The target is small ribosomal subunit protein eS6.

Target sequence: MFKVVIGDPKTGKSYQVELKEPSSRALLGKRIGDSFDGGLVGLPGYELQITGGTDKDGFPMRPDLPGPGHHRALLSGGPGYHPRKKGERRRKRVHGNVVAEDIRQINAKIVKYGEKPVEELLKPPEEKKQPQA

Starting minibinder: GNNYSLLEISDMIEAALDAIEAAGYSKEESQRRLRAVVAKYVPMLKELAQRDPEQRELAQNLAADLNFLAENGKPVETFLDYVDMYKDLQ

A model of the two together, with the target as the first chain:
């Protein structure tokens, strides 16, 4: 079961759709950069591209790290990390770029539009109840 | 108004998260403060995504990820890992 956050590149707006089994299995094995049929998330005629995600433990999917599952990064604070005499070290906990059963959120963007507007297809009445103050 | 870039917003978030981490709050207090950080900065990321096509994808993804972390009670270290990743991807 995934939460899919869909970004609309034309408007900058985002939408959320819950993808339940068995439909969610269609995304297993895809990686960041891969496309999938929008029909899976209620957008027939659309094509979506995976741009990121988050696993059940909160590890981010990195586009540059192949494979499923999470990995322990070297002790680093980011690009250009320098070993120091002091014991200042940061472990990075990251997930590979492949969607697996441990993923809970998938971020995607629209790369091909269908005939109906996203707002018509993904009209979440509960979101329209937000305060407008 | 302020037209902060994605890097500037990311730096503000990182500074807020560093302060929470350094303060050593209880788990409950940390979570409350993390939710406040998300409530403050996610709207800024969404506004950026709507106005700037070049930064739109990363801003949308960071906003979505921060919401997820807050909704699922993840610790400040996890928030910092995400901000660090998004700064690296810029």
């Amino acid at each position: 079961m995934f939460k899919v956050v869909i970004g609309d590149p034309k408007t900058g707006k985002s939408y959320q759709v819950e993808l339940k089994e068995p439909s969610s299995r269609a995304l297993l094995g895809k990686r960041i950069g891969d496309s999938f049929d929008g029909g899976l998330v209620g957008l027939p005629g659309y094509e979506l591209q995976i741009t990121g995600g988050t696993d059940k433990d909160g590890f981010p999917m990195r586009p540059d790290l192949p494979g499923p599952g999470h990995h322990r990064a070297l002790l680093s604070g980011g690009p250009g990390y320098h070993p120091r005499k002091k014991g200042e070290r940061r472990r990075k906990r990251v997930h590979g770029n492949v969607v697996a059963e441990d993923i809970r959120q998938i971020n995607a963007k629209i790369v091909k539009y269908g005939e109906k507007p996203v707002e018509e297809l993904l009209k979440p009445p509960e979101e329209k109840k937000q305060p407008q103050a | 108004g302020n037209n902060y870039s994605l890097l500037e917003i990311s730096d503000m978030i990182e500074a807020a998260l560093d302060a929470i981490e350094a303060a050593g709050y209880s788990k409950e207090e940390s979570q409350r403060r993390l939710r406040a950080v998300v409530a403050k900065y996610v709207p800024m990321l969404k506004e950026l995504a709507q106005r700037d096509p070049e930064q739109r994808e990363l801003a949308q993804n960071l906003a979505a990820d921060l919401n997820f972390l807050a909704e699922n009670g993840k610790p400040v270290e996890t928030f910092l890992d995400y901000v660090d990743m998004y700064k690296d991807l810029q």

All structures and binding effects described here were computed, not measured.

Trial 1, Q60W, gave a predicted gain. In the binder's third helix, Gln60 had hydrogen-bonded to the backbone of target Gly12 and Lys13. Tryptophan kept the Gly12 bond and lay against target Gly7, Asp8, Pro9 and Gly12. Glycines leave the backbone exposed, and a flat ring probably covered it better. This design became the incumbent.

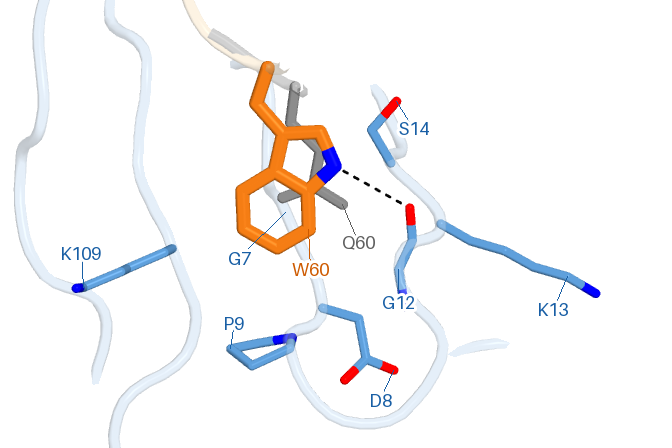
Q60W, with the old side chain gray, the new one orange, and target residues including Gly7, Pro9 and Gly12 blue. Each close-up shows one of several predicted models, with close polar atoms joined by dashes; the text goes by what most predictions agree on, which may be fewer bonds.

In trial 2, K46E/Q50E/Y82V brought a large predicted gain. In the binder's fourth helix, Tyr82 had hydrogen-bonded to target Thr54 and the Gly58–Phe59 backbone, whereas valine touched only target Pro60. Binder Leu69 and Lys74 now reached target Gly58 and Asp57, perhaps because the smaller side chain let that loop settle closer. In the second helix, Glu46 gave up lysine's faint contacts and Glu50 stayed against target Gly12. All three swaps were carried forward, their shares unresolved.

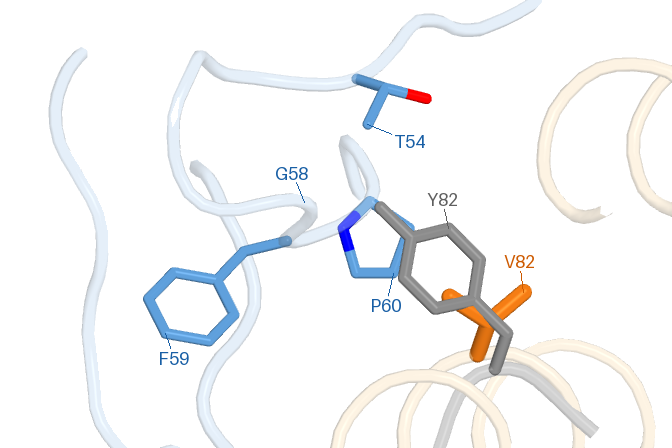
Y82V beside target Thr54, Gly58, Phe59 and Pro60.

R56K, in trial 3, was a predicted loss. Like arginine, lysine at this third-helix position hydrogen-bonded to the backbone of target Pro9, but it no longer rested against target Gly12. The charge was unchanged, so arginine's broad, flat tip may have been what suited this loop.

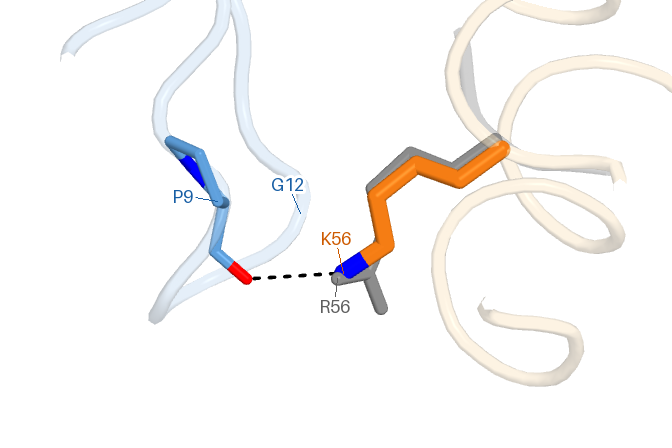
R56K near target Pro9 and Gly12.

Trial 4 tested D11E, with essentially no predicted change. Neither acid at this position in the binder's first helix made lasting contact with the target, and the incumbent stayed.

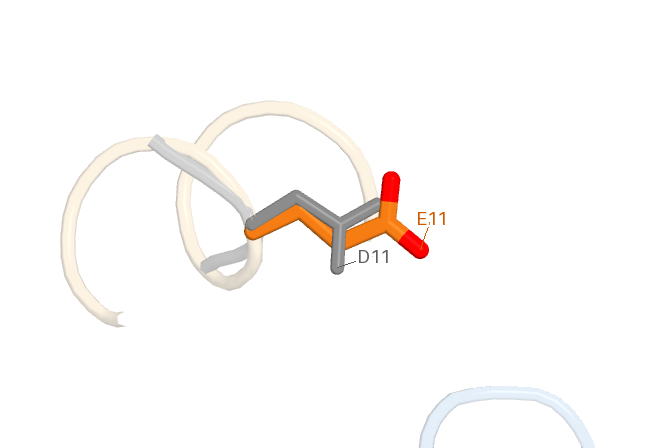
D11E, with no target residue close enough to be drawn.

A large predicted loss followed D65P/D84T/Y86W in trial 5. Binder Asp65 had hydrogen-bonded to target Thr54, Gln105 and Asn107. Proline could not replace those bonds and may also have strained the third helix. Binder Thr84 met target Leu75 but gave up aspartate's salt bridges to target Arg84 and Lys92, while Trp86 lost tyrosine's slight contact with target Asn107.

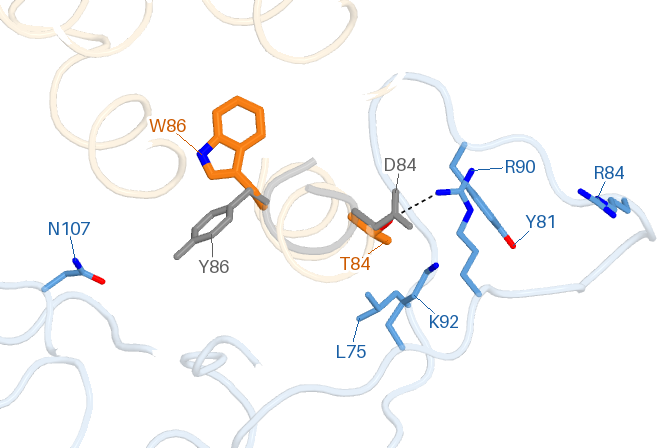
D84T/Y86W with target Leu75, Arg84, Lys92 and Asn107.

Trial 6 combined E14L/A64D/D81Y for a large predicted loss. Binder Leu14 could not keep glutamate's salt bridge to target Arg84. Binder Asp64 retained alanine's contacts with target Val5 and Gln105 and added Asn107, but a charge against valine was probably unfavorable. Binder Tyr81 made fuller contact with target Phe59, Lys92 and Arg93, though it removed an acid from beside two basic residues.

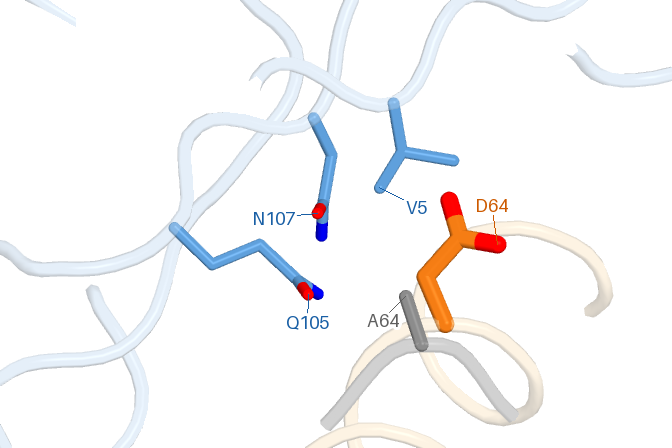
A64D near target Val5, Gln105 and Asn107.

With D65L/M85Q, trial 7 produced a large predicted loss. Binder Leu65 touched target Thr54 and Pro60 but could make none of aspartate's hydrogen bonds. Binder Met85 had nestled among target Pro60, Met61, Arg62 and Val94, whereas glutamine reached only Pro60 and Lys92. The pair seemed mismatched in opposite ways, putting a nonpolar group at a polar site and an amide at a largely nonpolar one.

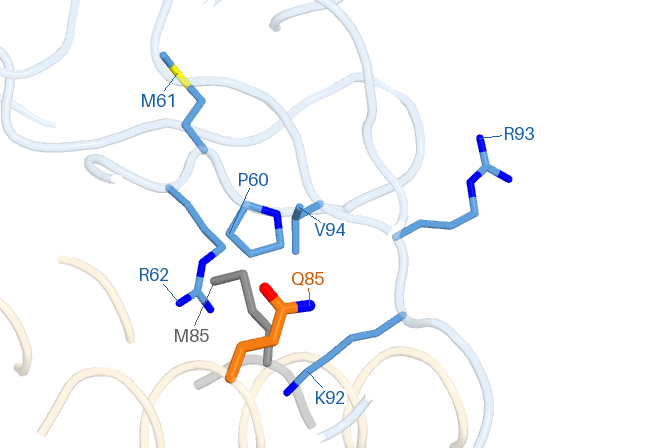
M85Q among target Pro60, Met61, Arg62, Lys92 and Val94.

The swaps in trial 8, E50Q/V82K, led to a large predicted loss. Binder Gln50 stayed against target Gly12. Binder Lys82 kept the contact with target Pro60 and added hydrogen bonds to target Thr54 and the Gly58 backbone, much as the original tyrosine had. Those bonds may not have repaid the cost of fitting a long, charged side chain there, and neighboring Met85 lost touch with target Arg62.

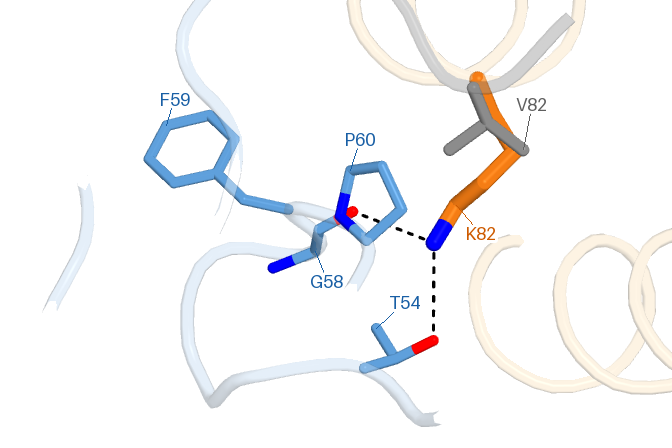
V82K beside target Thr54, Gly58, Phe59 and Pro60.

Y86L alone gave a predicted loss in trial 9. Binder Tyr86 had only grazed target Asn107, and leucine made no lasting contact. Binder Asp65 also lost its bond to target Gln105. These small changes did not clearly explain the result, although the ring might have supported the binder's own fold.

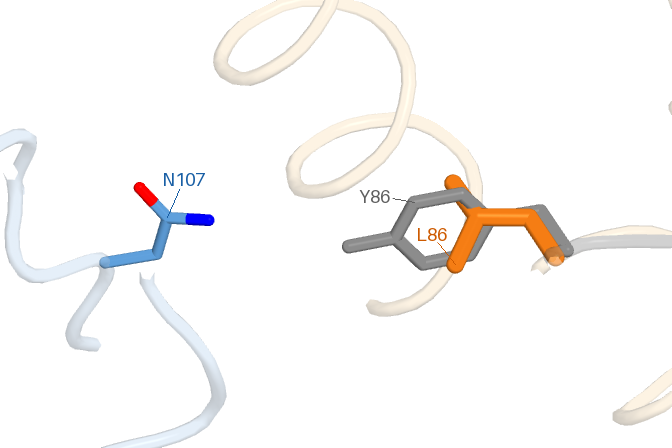
Y86L with target Asn107.

For L7K/E50Q/W60Q in trial 10, the prediction was about level with the incumbent, which was kept. Binder Lys7 lost leucine's contact with target Gly80, and Gln50 remained against target Gly12. Binder Gln60 traded the ring's coverage for hydrogen bonds to target Ser14 and the Gly12–Lys13 backbone. These may have compensated, so tryptophan did not appear essential in this combination.

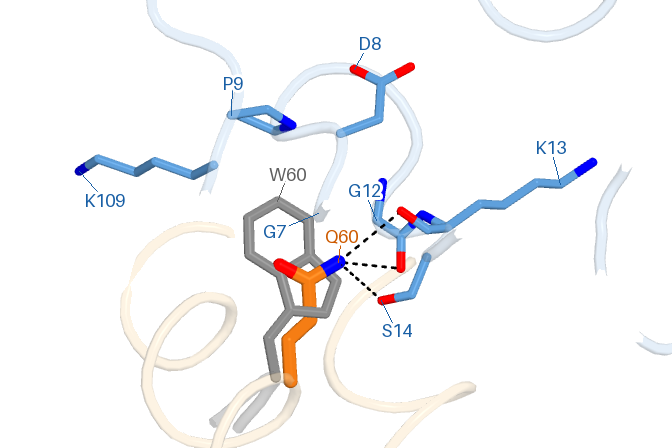
W60Q near target Gly7, Pro9, Gly12, Lys13 and Ser14.

Trial 11, E57Y/E71K/K74R, ended in a large predicted loss. Binder Tyr57 lay against target Pro9 and Lys109 but lacked glutamate's salt bridge to that lysine. At binder position 71, a salt bridge with target Lys3 became a meeting of like charges. Binder Arg74, in a loop, stayed against target Asp57 and shifted its backbone partner from Lys56 to Asp57. The broken charge pairs were the likeliest cause.

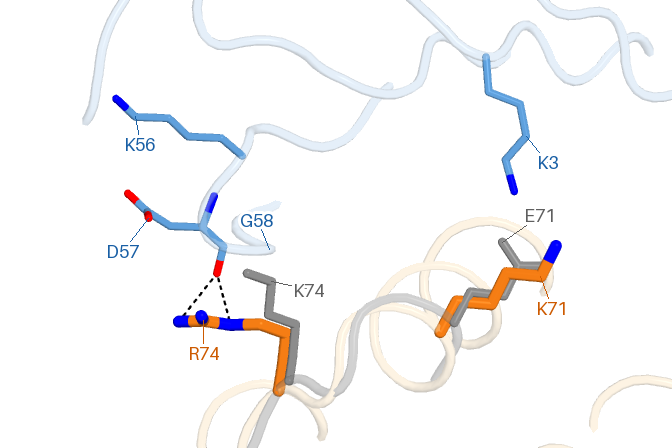
K74R/E71K with target Lys3, Lys56, Asp57 and Gly58.

There was a large predicted loss from W60Q/M85Y/K87L in trial 12. Binder Gln60 again gave up the ring's coverage, this time without bonding to target Ser14. Binder Tyr85 held on to target Pro60 and Arg62 but lost Met61 and Val94, suggesting that a rigid ring fitted less well than flexible methionine. Binder Leu87 only brushed target Gly80, whereas Lys87 had made backbone hydrogen bonds with target Gly80 and Tyr81.

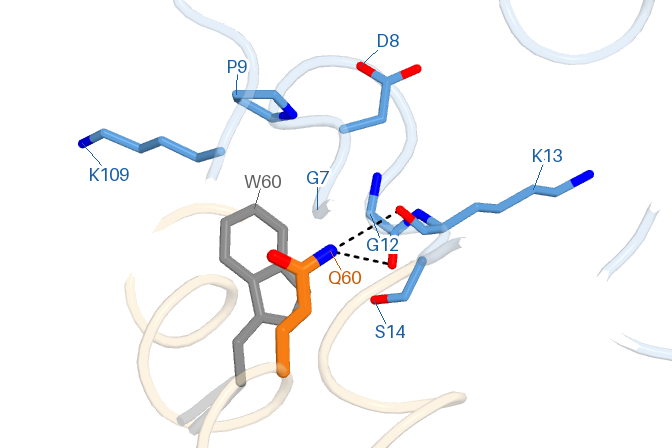
W60Q beside target Gly7, Asp8, Pro9, Gly12 and Lys13.

In trial 13, L7K/N61T came out as a large predicted loss. Binder Asn61 had hydrogen-bonded to target Thr51, including its backbone, and to Asn107. The shorter threonine touched both without those bonds. Binder Lys7 again lost target Gly80. Since L7K had been tolerated in trial 10, suspicion fell on N61T, though it was not tested alone.

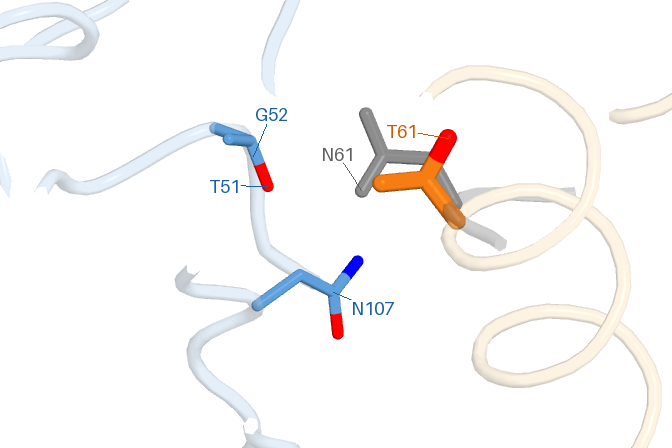
N61T near target Thr51, Gly52 and Asn107.

D84I/Y86N/Q90K registered a predicted loss in trial 14. Binder Ile84 made contact with target Leu75, Tyr81 and Arg90 but forfeited the salt bridges to target Arg84 and Lys92. Binder Asn86 and Lys90 lost faint contacts with target Asn107 and Pro79, respectively. Removing the acid from a basic patch plausibly contributed, as did removing Tyr86, whose replacement alone had been unfavorable.

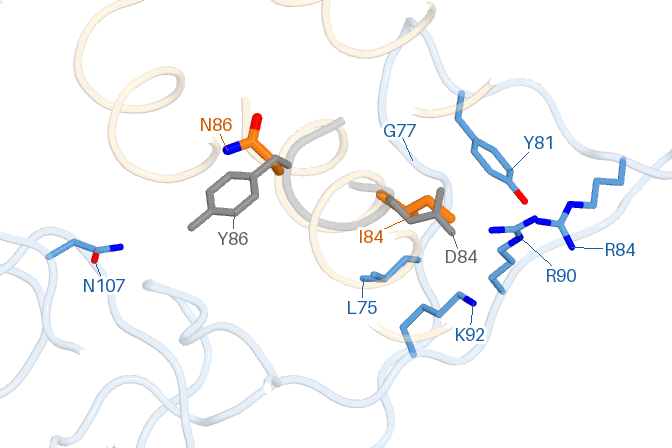
D84I/Y86N with target Leu75, Tyr81, Arg84, Arg90, Lys92 and Asn107.

Trial 15 introduced E50H/E57D/D88Q, and the result was a predicted loss. Binder Asp88 had formed a salt bridge with target Arg62 and hydrogen bonds along the target's Ser76–Gly78 loop. Glutamine bonded to Arg62 and the Leu75 backbone instead, and was probably a poorer match for a loop that could cradle a carboxylate. Binder Asp57 kept the salt bridge to target Lys109 but lost Thr51, while His50 exchanged contact with target Gly12 for a bond to the Thr11 backbone.

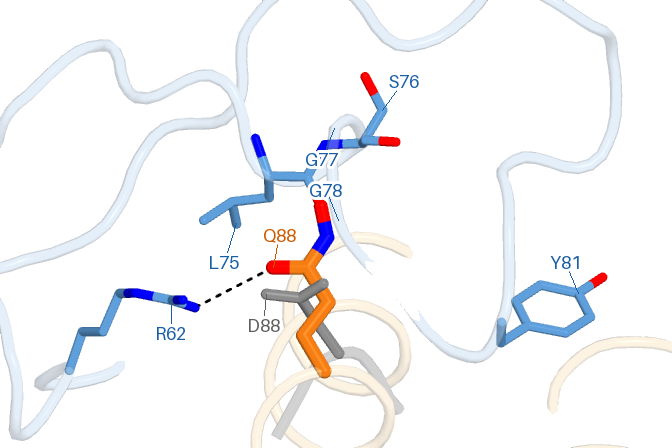
D88Q with target Arg62, Leu75, Ser76, Gly77 and Gly78.

A predicted loss came with D65T/V82L/L89M in trial 16. Binder Thr65 still hydrogen-bonded to target Thr54, but no longer to Gln105 or Asn107. Binder Leu82 and Met89 kept their predecessors' contacts with target Pro60 and Pro63, respectively. The thinner bonding at position 65 was the most visible explanation, though the larger residue at 82 could also have mattered.

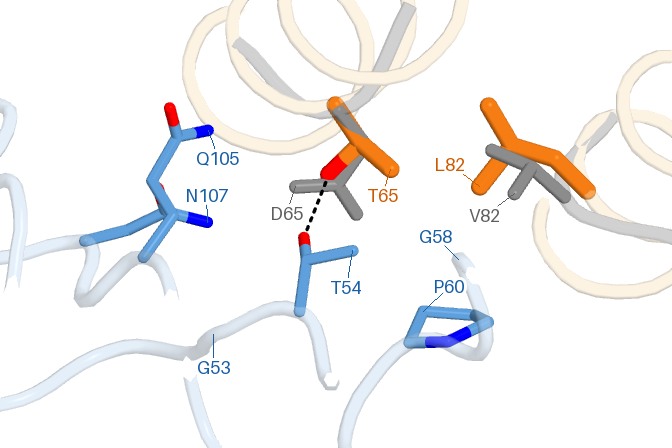
D65T/V82L near target Thr54, Pro60, Gln105 and Asn107.

Trial 17, L69N/K87L, yielded a predicted gain. Binder Leu69 had simply rested against target Gly58, while asparagine hydrogen-bonded to its backbone, plausibly satisfying an exposed polar group. Binder Leu87 touched target Gly80 but lost the backbone bonds and the Tyr81 contact. Elsewhere, binder Phe68 reached target Gly58 and binder Asp81 engaged target Arg93. Both swaps were kept, and neither could be credited alone.

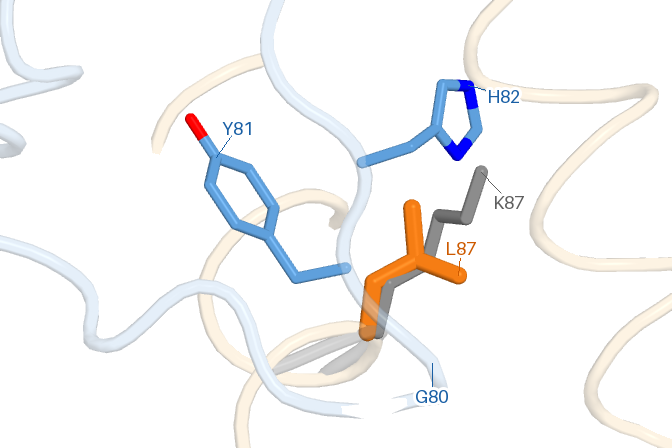
K87L beside target Gly80, Tyr81 and His82.

That design was the best overall. It carried K46E/Q50E/Q60W/L69N/Y82V/K87L and represented a large predicted gain over the start, with a confidently modelled interface.

Final minibinder: GNNYSLLEISDMIEAALDAIEAAGYSKEESQRRLRAVVAKYVPMLEELAERDPEQRELAWNLAADLNFNAENGKPVETFLDVVDMYLDLQ

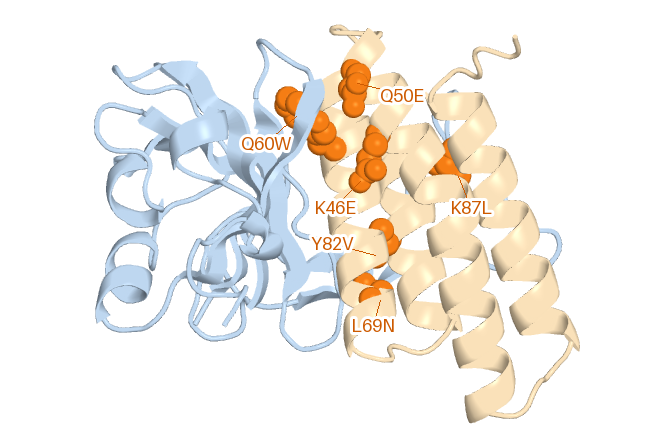
The whole final complex, with the target pale blue, the binder pale orange and the side chains that differ from the start as orange spheres.

The predictions favored an interface carried by the binder's third and fourth helices, although much of the evidence came from combined swaps. Its polar center was binder Asn61 and Asp65, hydrogen-bonding to target Thr51, Thr54, Gln105 and Asn107, with a small Ala64 against target Val5. Binder Arg56 and Trp60 suited the target's Gly7–Gly12 stretch, though glutamine at 60 was tolerated in one combination. Around target Gly58 and Pro60, the preferred binder residues were an amide at 69, a compact valine at 82 and a flexible methionine at 85. Acids at binder positions 57, 71, 84 and 88 paired with target Lys109, Lys3, Lys92 and Arg62, respectively, and Tyr86 was worth keeping despite little direct contact.

Designs were predicted to fare worse when they removed those acids, replaced Asn61 or Asp65, put a charge at binder position 64 or 82, or placed glutamine or tyrosine at 85.